# Mutating a minibinder against a UPF0033 domain protein

The target is a UPF0033 domain-containing protein from Bacillota, and the binder is a helical miniprotein of 88 residues.

Target sequence: MEIDVRGLSCPIPVIRTKAAVEKGEKSLLIMGDTEVARENVAKYLKGAGFSIVDNGVENGVWCIKAEK

Starting design: SSSEKKAIETVRKQLEAFAKFIEELIQELDNQNSPEEIKELEELIIYLYKDLVQEIRELIKDPELREQFIREVEKYKEEALRKIRRKA

Backbone model:
Amino acid sequence: MEIDVRGLSCPIPVIRTKAAVEKGEKSLLIMGDTEVARENVAKYLKGAGFSIVDNGVENGVWCIKAEK
Amino acid sequence: SSSEKKAIETVRKQLEAFAKFIEELIQELDNQNSPEEIKELEELIIYLYKDLVQEIRELIKDPELREQFIREVEKYKEEALRKIRRKA
């Protein structure tokens, strides 16, 4: 499942990520544009039992790939 | 001012979203989390708190209103940490 949280303020990026996890999604791709959101989304996913498969930045857009 | 009114509205929405997130997170902690996962969630709450406080200090110029918002965020953070630590 792909989730776009660009332009969203704290804590909305984490909330959108949590909503996807609650639906039972086991594979997530999250895109954002602030380092704060990147860090918080990654910590939530680790706390929810996901492994961070990829975590990178390209052209000011970060992308996290996570699997459970 | 119009700019400050928008900043107040932004902060109120962030506080409401944070409070709702905390309530939902606490409800879900019992059955699925290892000690390591609980530690990550505890750190998340602390980081979200610090980020919100920083934004409140940057956006809200009125010292009394600013402190009121910060105390409200701190109240939710403290309640969350208390409940998480009881489950750990």

The structures and binding effects described here, however plausible, are computed predictions rather than measurements.

The starting design lays two helices against the target. On the first, Gln14 hydrogen-bonds to the backbone of target Cys10, Phe21 rests on target Val14, Ile15, Lys18 and Tyr44, and Glu24 and Glu28 form salt bridges with target Lys18. On the second, leucines 41, 44, 48 and 52 cover a strip running from target Gly47 to Cys10, while Glu40 and Glu43 pair with target Lys43. This design is the first lead, and each variant is built on the lead of the moment.

Design 1. Under Glu37 to Gln and Asp51 to Asn, both on the second helix, the interface is predicted to become stronger. Gln37 keeps the glutamate's contacts with target Gly47 and Gly49. Asn51 still touches target Val36 but loses Cys10 and the hydrogen bond to Asn40. Shedding charge beside uncharged surface may help, though neither mutation can be credited alone. This becomes the current lead.

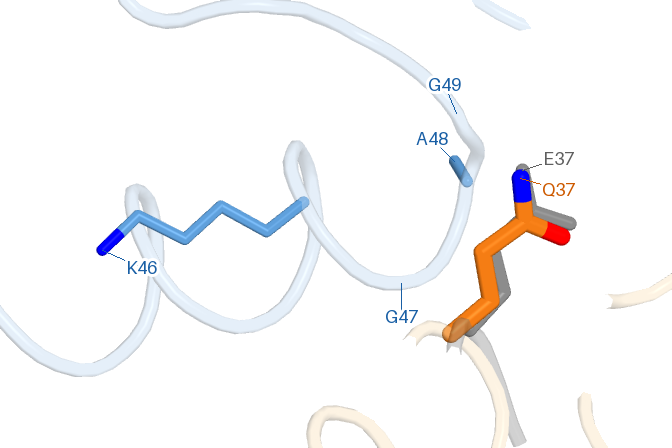
Glu37 to Gln near target Gly47 and Gly49, with the old side chain gray, the new one orange and target residues blue. Here and below, any dashes link polar atoms that lie close in one sampled model; the text counts only contacts that most of the models share.

Design 2. Glu28 to Arg presumably makes the binder far inferior to the current lead. The glutamate formed a salt bridge with target Lys18, and with arginine no reliable pose emerges. Repulsion from that lysine probably outweighs any attraction to target Glu22 nearby.

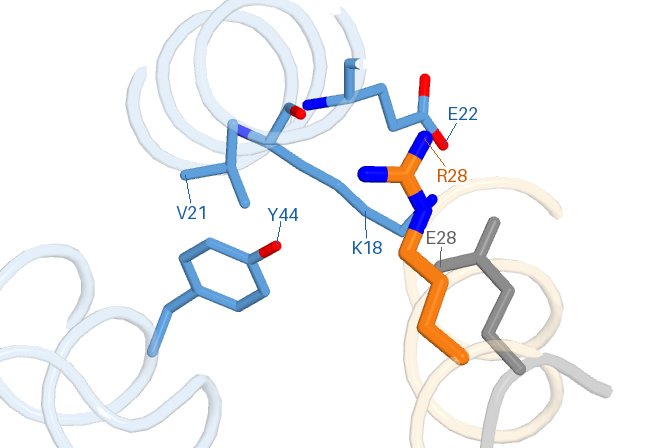
Glu28 to Arg, overlaid on the earlier pose, near target Lys18 and Glu22.

Design 3. With Glu24 to Trp, Tyr47 to Val and Glu55 to Val, predicted binding trails the current lead badly. The model cannot place this variant with confidence. The mutations remove a salt bridge to target Lys18, a hydrogen bond to Glu39 and a faint contact with Cys10, respectively, and their effects cannot be separated.

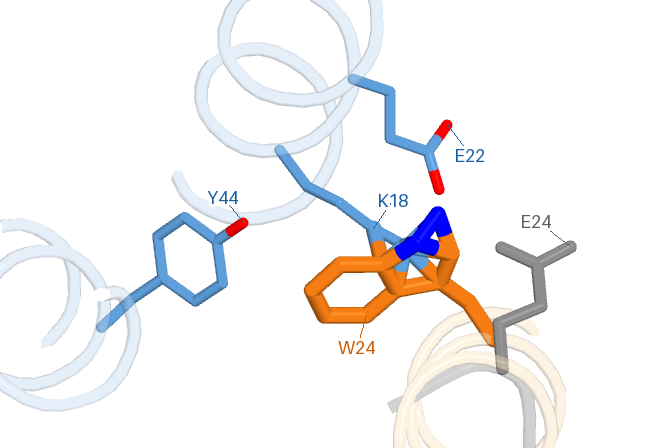
Glu24 to Trp beside target Lys18, Glu22 and Tyr44.

Design 4. The Glu28 to Asp form is expected to grip the target less tightly. Aspartate keeps the salt bridge to target Lys18 and remains near Glu22, while binder Phe18 gains contact with target Cys10. The shorter side chain may pair less comfortably, but the contacts show no clear cause.

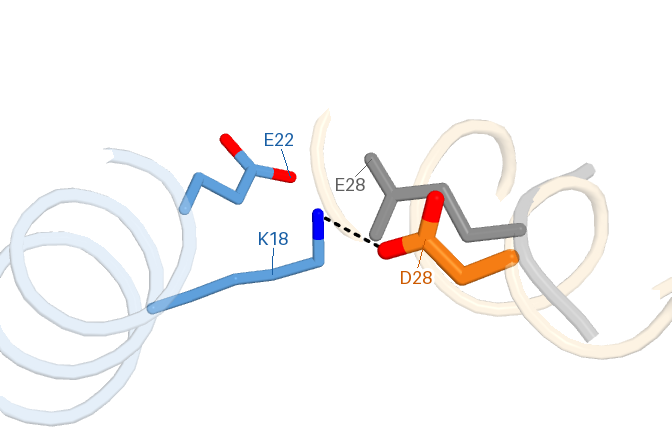
Glu28 to Asp beside target Lys18 and Glu22.

Design 5. For the binder carrying Gln14 to Lys, the computed association is disfavored relative to the current lead. The glutamine hydrogen-bonded to the backbone of target Cys10, whereas the lysine variant's placement is uncertain. A long, charged side chain may be a poor substitute for an amide against this loop.

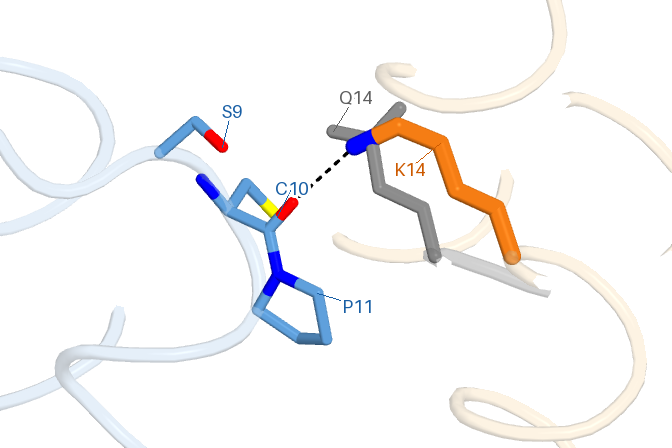
Gln14 to Lys at target Ser9, Cys10 and Pro11.

Design 6. The binder is altered by Phe18 to Gly on the first helix, and its predicted grip tightens greatly. Both residues only graze target Pro11. Elsewhere, binder Gln14 gains contact with target Pro11, Leu25 with Lys18 and Tyr47 with Val36, while Leu48 loses Asn40. Glycine usually destabilizes helices, but removing the ring may let the binder settle better. This becomes the current lead.

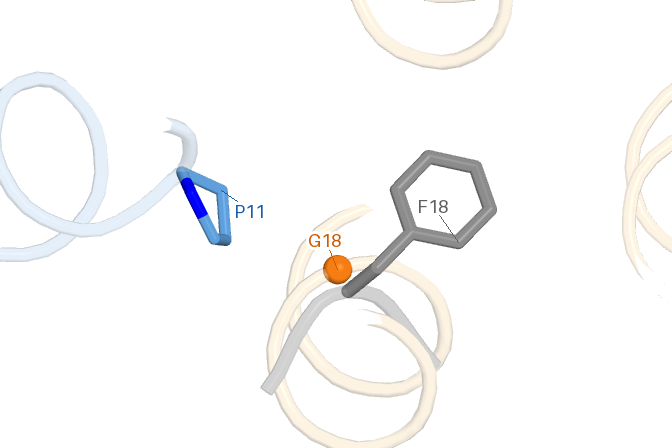
Phe18 to Gly near target Pro11.

Design 7. Under Leu44 to Val, the modelled interface becomes much weaker. The leucine lay mid-interface against target Asn40, Lys43 and Tyr44, and without it no dependable pose is found. Valine is shorter and less suited to helices, so it probably leaves this space underfilled.

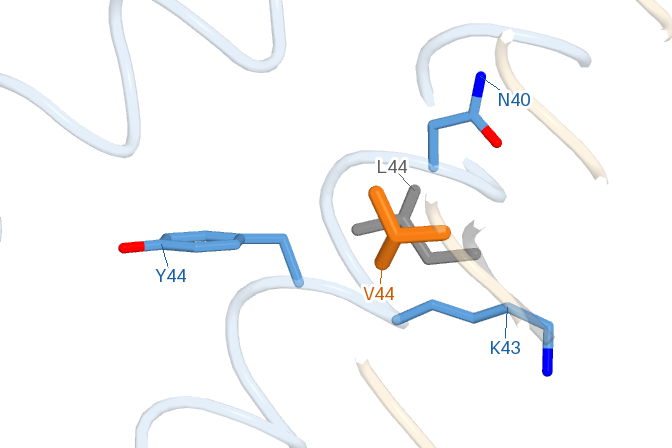
Leu44 to Val facing target Asn40, Lys43 and Tyr44.

Design 8. Together, Ala17 to Asn, Glu28 to Trp and Glu55 to Pro presumably leave the binder far below the current lead. Ala17 touched target Pro11, Glu28 paired with target Lys18, and Glu55 had no lasting contact. The variant docks unconvincingly, and crowding, the missing salt bridge or a proline-distorted helix could each contribute.

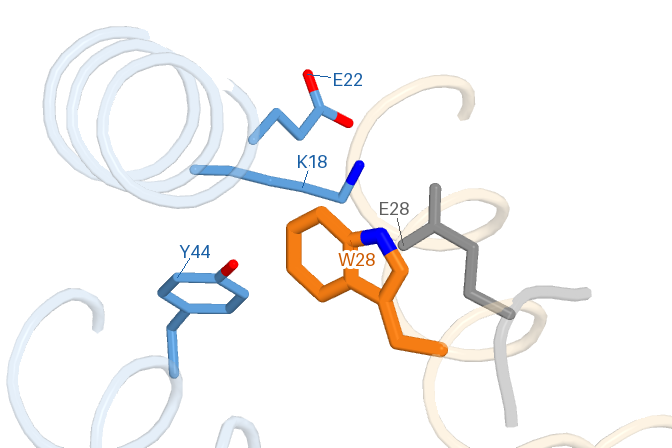
Glu28 to Trp, overlaid on the earlier pose, near target Lys18, Glu22 and Tyr44.

Design 9. Binding by the Gln32 to Arg and Glu40 to Leu variant is predicted to fall well short of the current lead. Gln32 sits in a loop without consistent target contact, while Glu40 lay against target Lys46. With no trustworthy pose, suspicion falls mainly on replacing an acid beside a lysine.

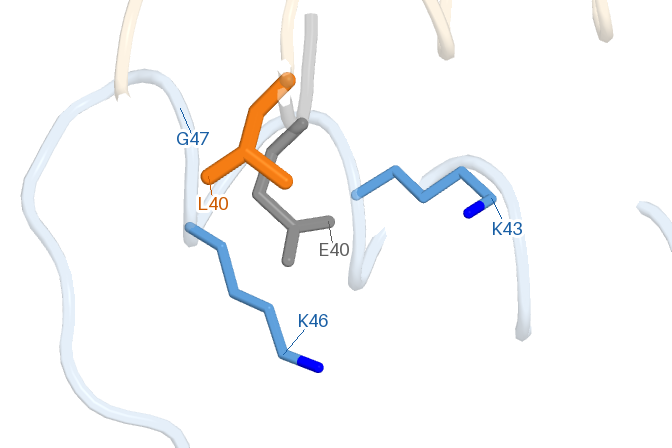
Glu40 to Leu near target Lys43, Lys46 and Gly47.

Design 10. The form with Glu40 to Leu alone is expected to hold the target far less tightly. Leucine keeps contact with target Lys46 and adds Gly47, but binder Gln14 loses target Pro11 and Tyr47 loses Val36. This mutation could account for the previous result, plausibly because the target's Lys43 and Lys46 prefer an acidic neighbor.

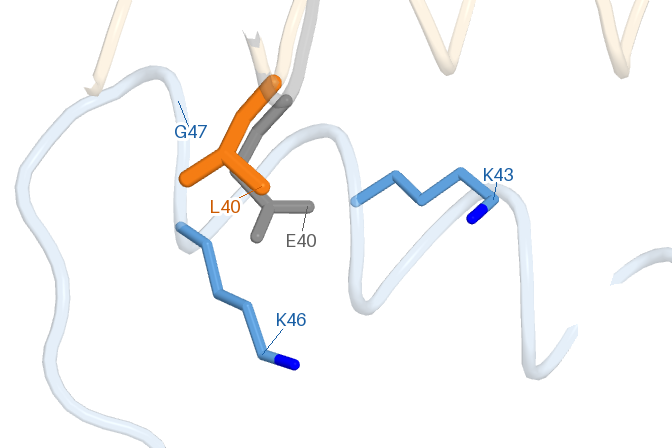
Glu40 to Leu on its own, beside target Lys43, Lys46 and Gly47.

Design 11. For the binder carrying Gln14 to Asn, Glu28 to Asp and Tyr47 to Asn, the predicted association is favored over the current lead. Asn14 keeps its contacts with target Cys10 and Pro11 and adds a hydrogen bond to Ser9. Asp28 retains its salt bridge, and Asn47 largely withdraws from the target helix that tyrosine leaned on. Binder Asn51 now touches target Cys10, and Glu55 hydrogen-bonds to that residue's backbone. Since Asp28 alone hurt earlier, the gain may come from the other mutations. All three pass into the current lead.

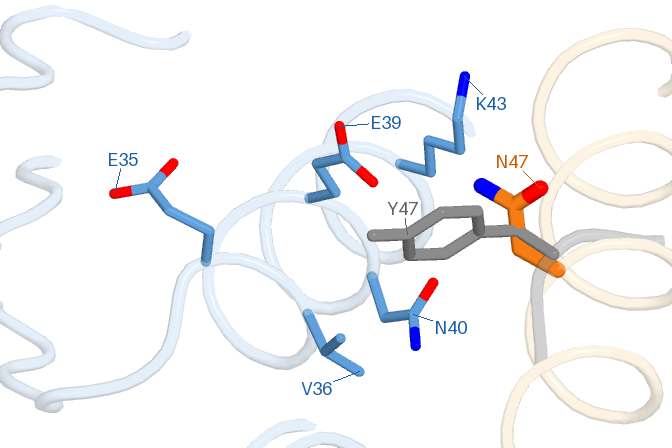
Tyr47 to Asn opposite target Val36, Glu39, Asn40 and Lys43.

Design 12. The binder is altered by Phe21 to Leu, Glu40 to Leu and, on the third helix, Arg86 to Ala. Its modelled grip loosens. Leu21 still meets target Val14, Ile15 and Lys18, and position 86 makes no regular contact. Leu40 gives up the glutamate's salt bridge to target Lys43, and binder Glu24 loses its bridge to Lys18. These lost charge pairs are a plausible cause.

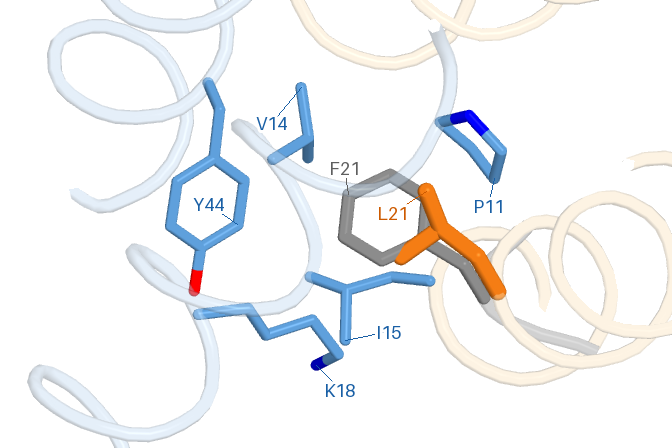
Phe21 to Leu against target Val14, Ile15 and Lys18.

Design 13. Under Leu48 to Gly, the interface is predicted to weaken sharply. The leucine nestled against target Val14 and Asn40, and the glycine variant has no settled pose. Deleting this side chain probably opens a cavity and makes the second helix floppier.

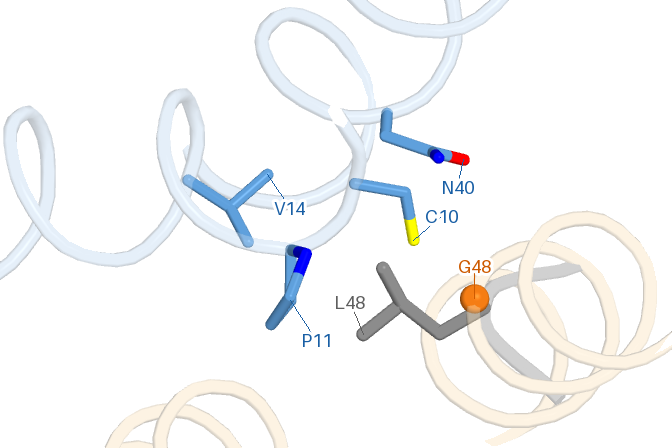
Leu48 to Gly, overlaid on the earlier pose, near target Val14 and Asn40.

Design 14. In terms of binding, Asn47 to Gln, Leu52 to Tyr and Glu55 to Ile presumably make the binder much poorer than the current lead. Asn47 hardly met the target, but Leu52 and Glu55 both touched target Cys10. The new pose is unreliable. Tyrosine may crowd the loop, and isoleucine cannot make the glutamate's hydrogen bond.

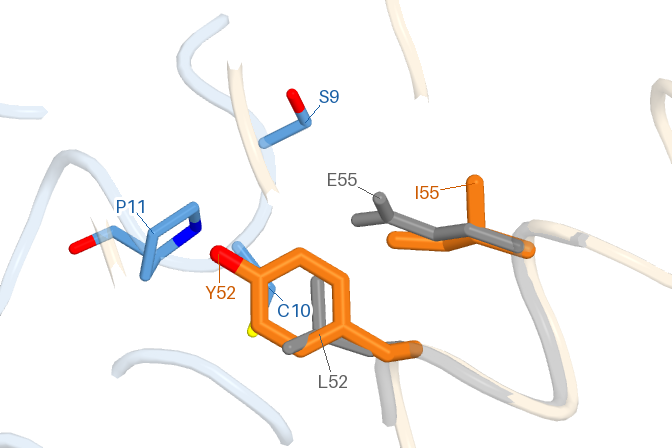
Leu52 to Tyr and Glu55 to Ile, overlaid on the earlier pose, at target Ser9, Cys10 and Pro11.

Design 15. With Phe21 to Ile and Leu48 to Met, computed binding lags far behind the current lead. Ile21 keeps target Ile15 but loses Val14 and Lys18. Met48 holds target Val14 and trades Asn40 for Cys10 and Pro11. Both remain hydrophobic, which suggests that shape matters in this patch.

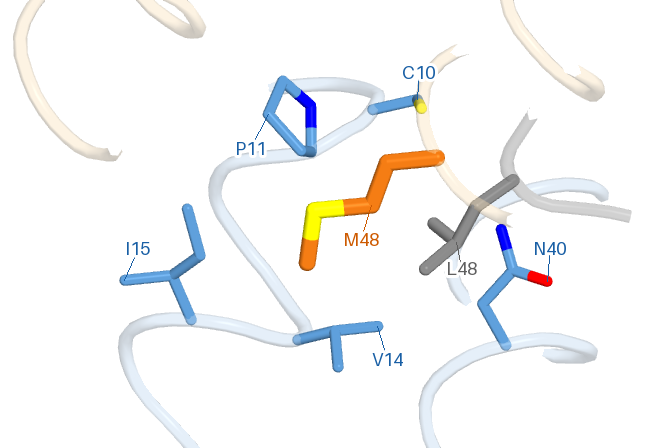
Leu48 to Met among target Cys10, Pro11, Val14 and Asn40.

Design 16. The form with Glu24 to Lys, Leu41 to Val and Leu48 to Phe is predicted to grip much less tightly. No credible pose results. Lys24 replaces a partner of target Lys18 with a like charge, Val41 shortens the side chain meeting target Tyr44 and Gly47, and Phe48 adds bulk by target Val14. Any of these could be responsible.

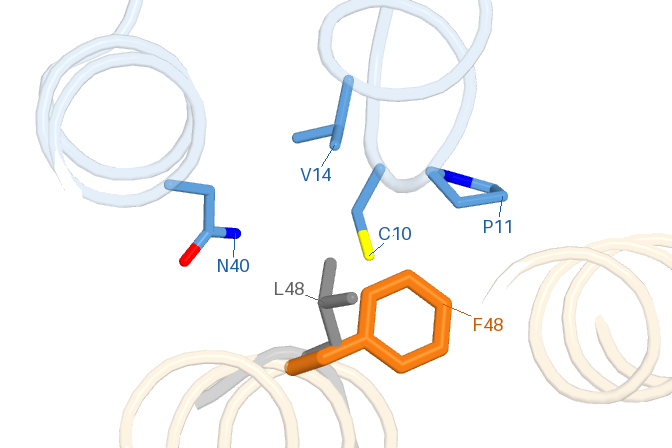
Leu48 to Phe near target Val14 and Asn40.

Design 17. For the binder carrying Asp28 to Glu and Leu44 to Glu, the modelled association is strongly disfavored. Its position on the target is unresolved. Earlier leads accommodated Glu28, so the likelier problem is burying a charge where Leu44 met target Asn40 and Tyr44.

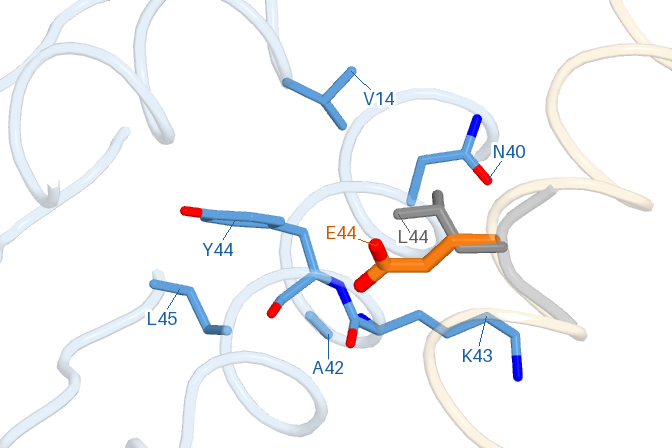
Leu44 to Glu, overlaid on the earlier pose, near target Asn40, Lys43 and Tyr44.

Design 18. The binder is altered by Phe21 to Trp, Glu43 to Tyr and Leu52 to Ile. Its expected grip loosens greatly, and no clear pose emerges. Tryptophan may overfill the patch at target Val14 and Ile15, tyrosine forfeits a salt bridge to target Lys43, and isoleucine reshapes the contact with target Cys10. Their separate costs are unknown.

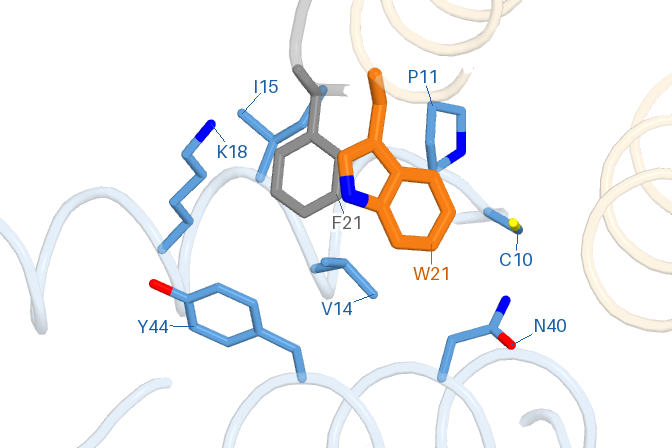
Phe21 to Trp facing target Val14, Ile15 and Lys18.

Design 19. Under Gln32 to Arg, the predicted interface is about as strong as before. Neither loop residue makes lasting contact with the target, which fits Leu40 being the harmful mutation in design 9. The current lead stays.

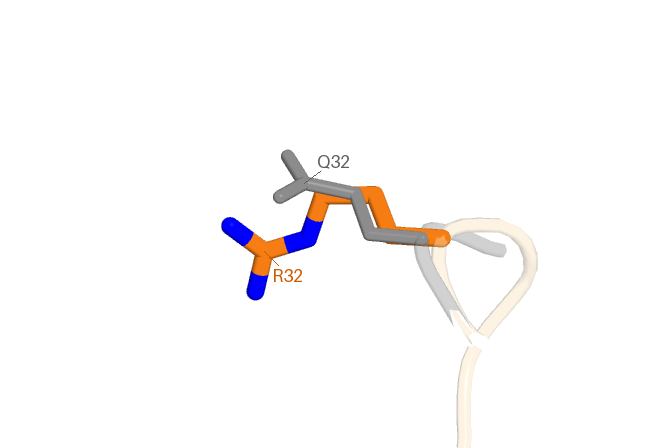
Gln32 to Arg, with no target residue close enough to draw.

The best overall is design 11, with a confidently modelled interface and far better predicted binding than the start. It carries Gln14 to Asn, Phe18 to Gly, Glu28 to Asp, Glu37 to Gln, Tyr47 to Asn and Asp51 to Asn.

Final design: SSSEKKAIETVRKNLEAGAKFIEELIQDLDNQNSPEQIKELEELIINLYKNLVQEIRELIKDPELREQFIREVEKYKEEALRKIRRKA

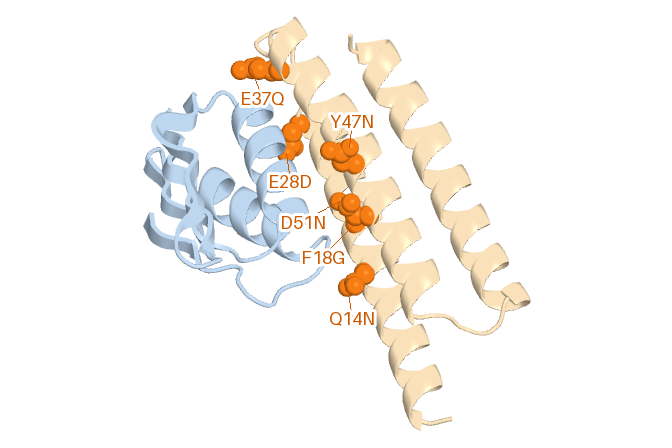
The final complex, with the target pale blue, the binder pale orange and side chains differing from the start as orange spheres.

For this target, the predictions favor a closely fitted hydrophobic center: binder Phe21 on target Val14 and Ile15, and leucines at 41, 44 and 48 along target Gly47, Tyr44, Asn40 and Val14. Around it they favor acids, with binder positions 24 and 28 facing target Lys18, and 40 and 43 facing Lys43. At the target's Ser9 to Pro11 loop, the best model uses binder Asn14 and Glu55 for hydrogen bonds, with Asn51 and Leu52 against Cys10. Glycine is preferred to phenylalanine at binder position 18, while the neutral amides at 37, 47 and 51 have support only in combination. The predictions argue against shrinking binder Leu44 or Leu48, placing arginine at 28 or lysine at 14, and trading Glu40 for leucine.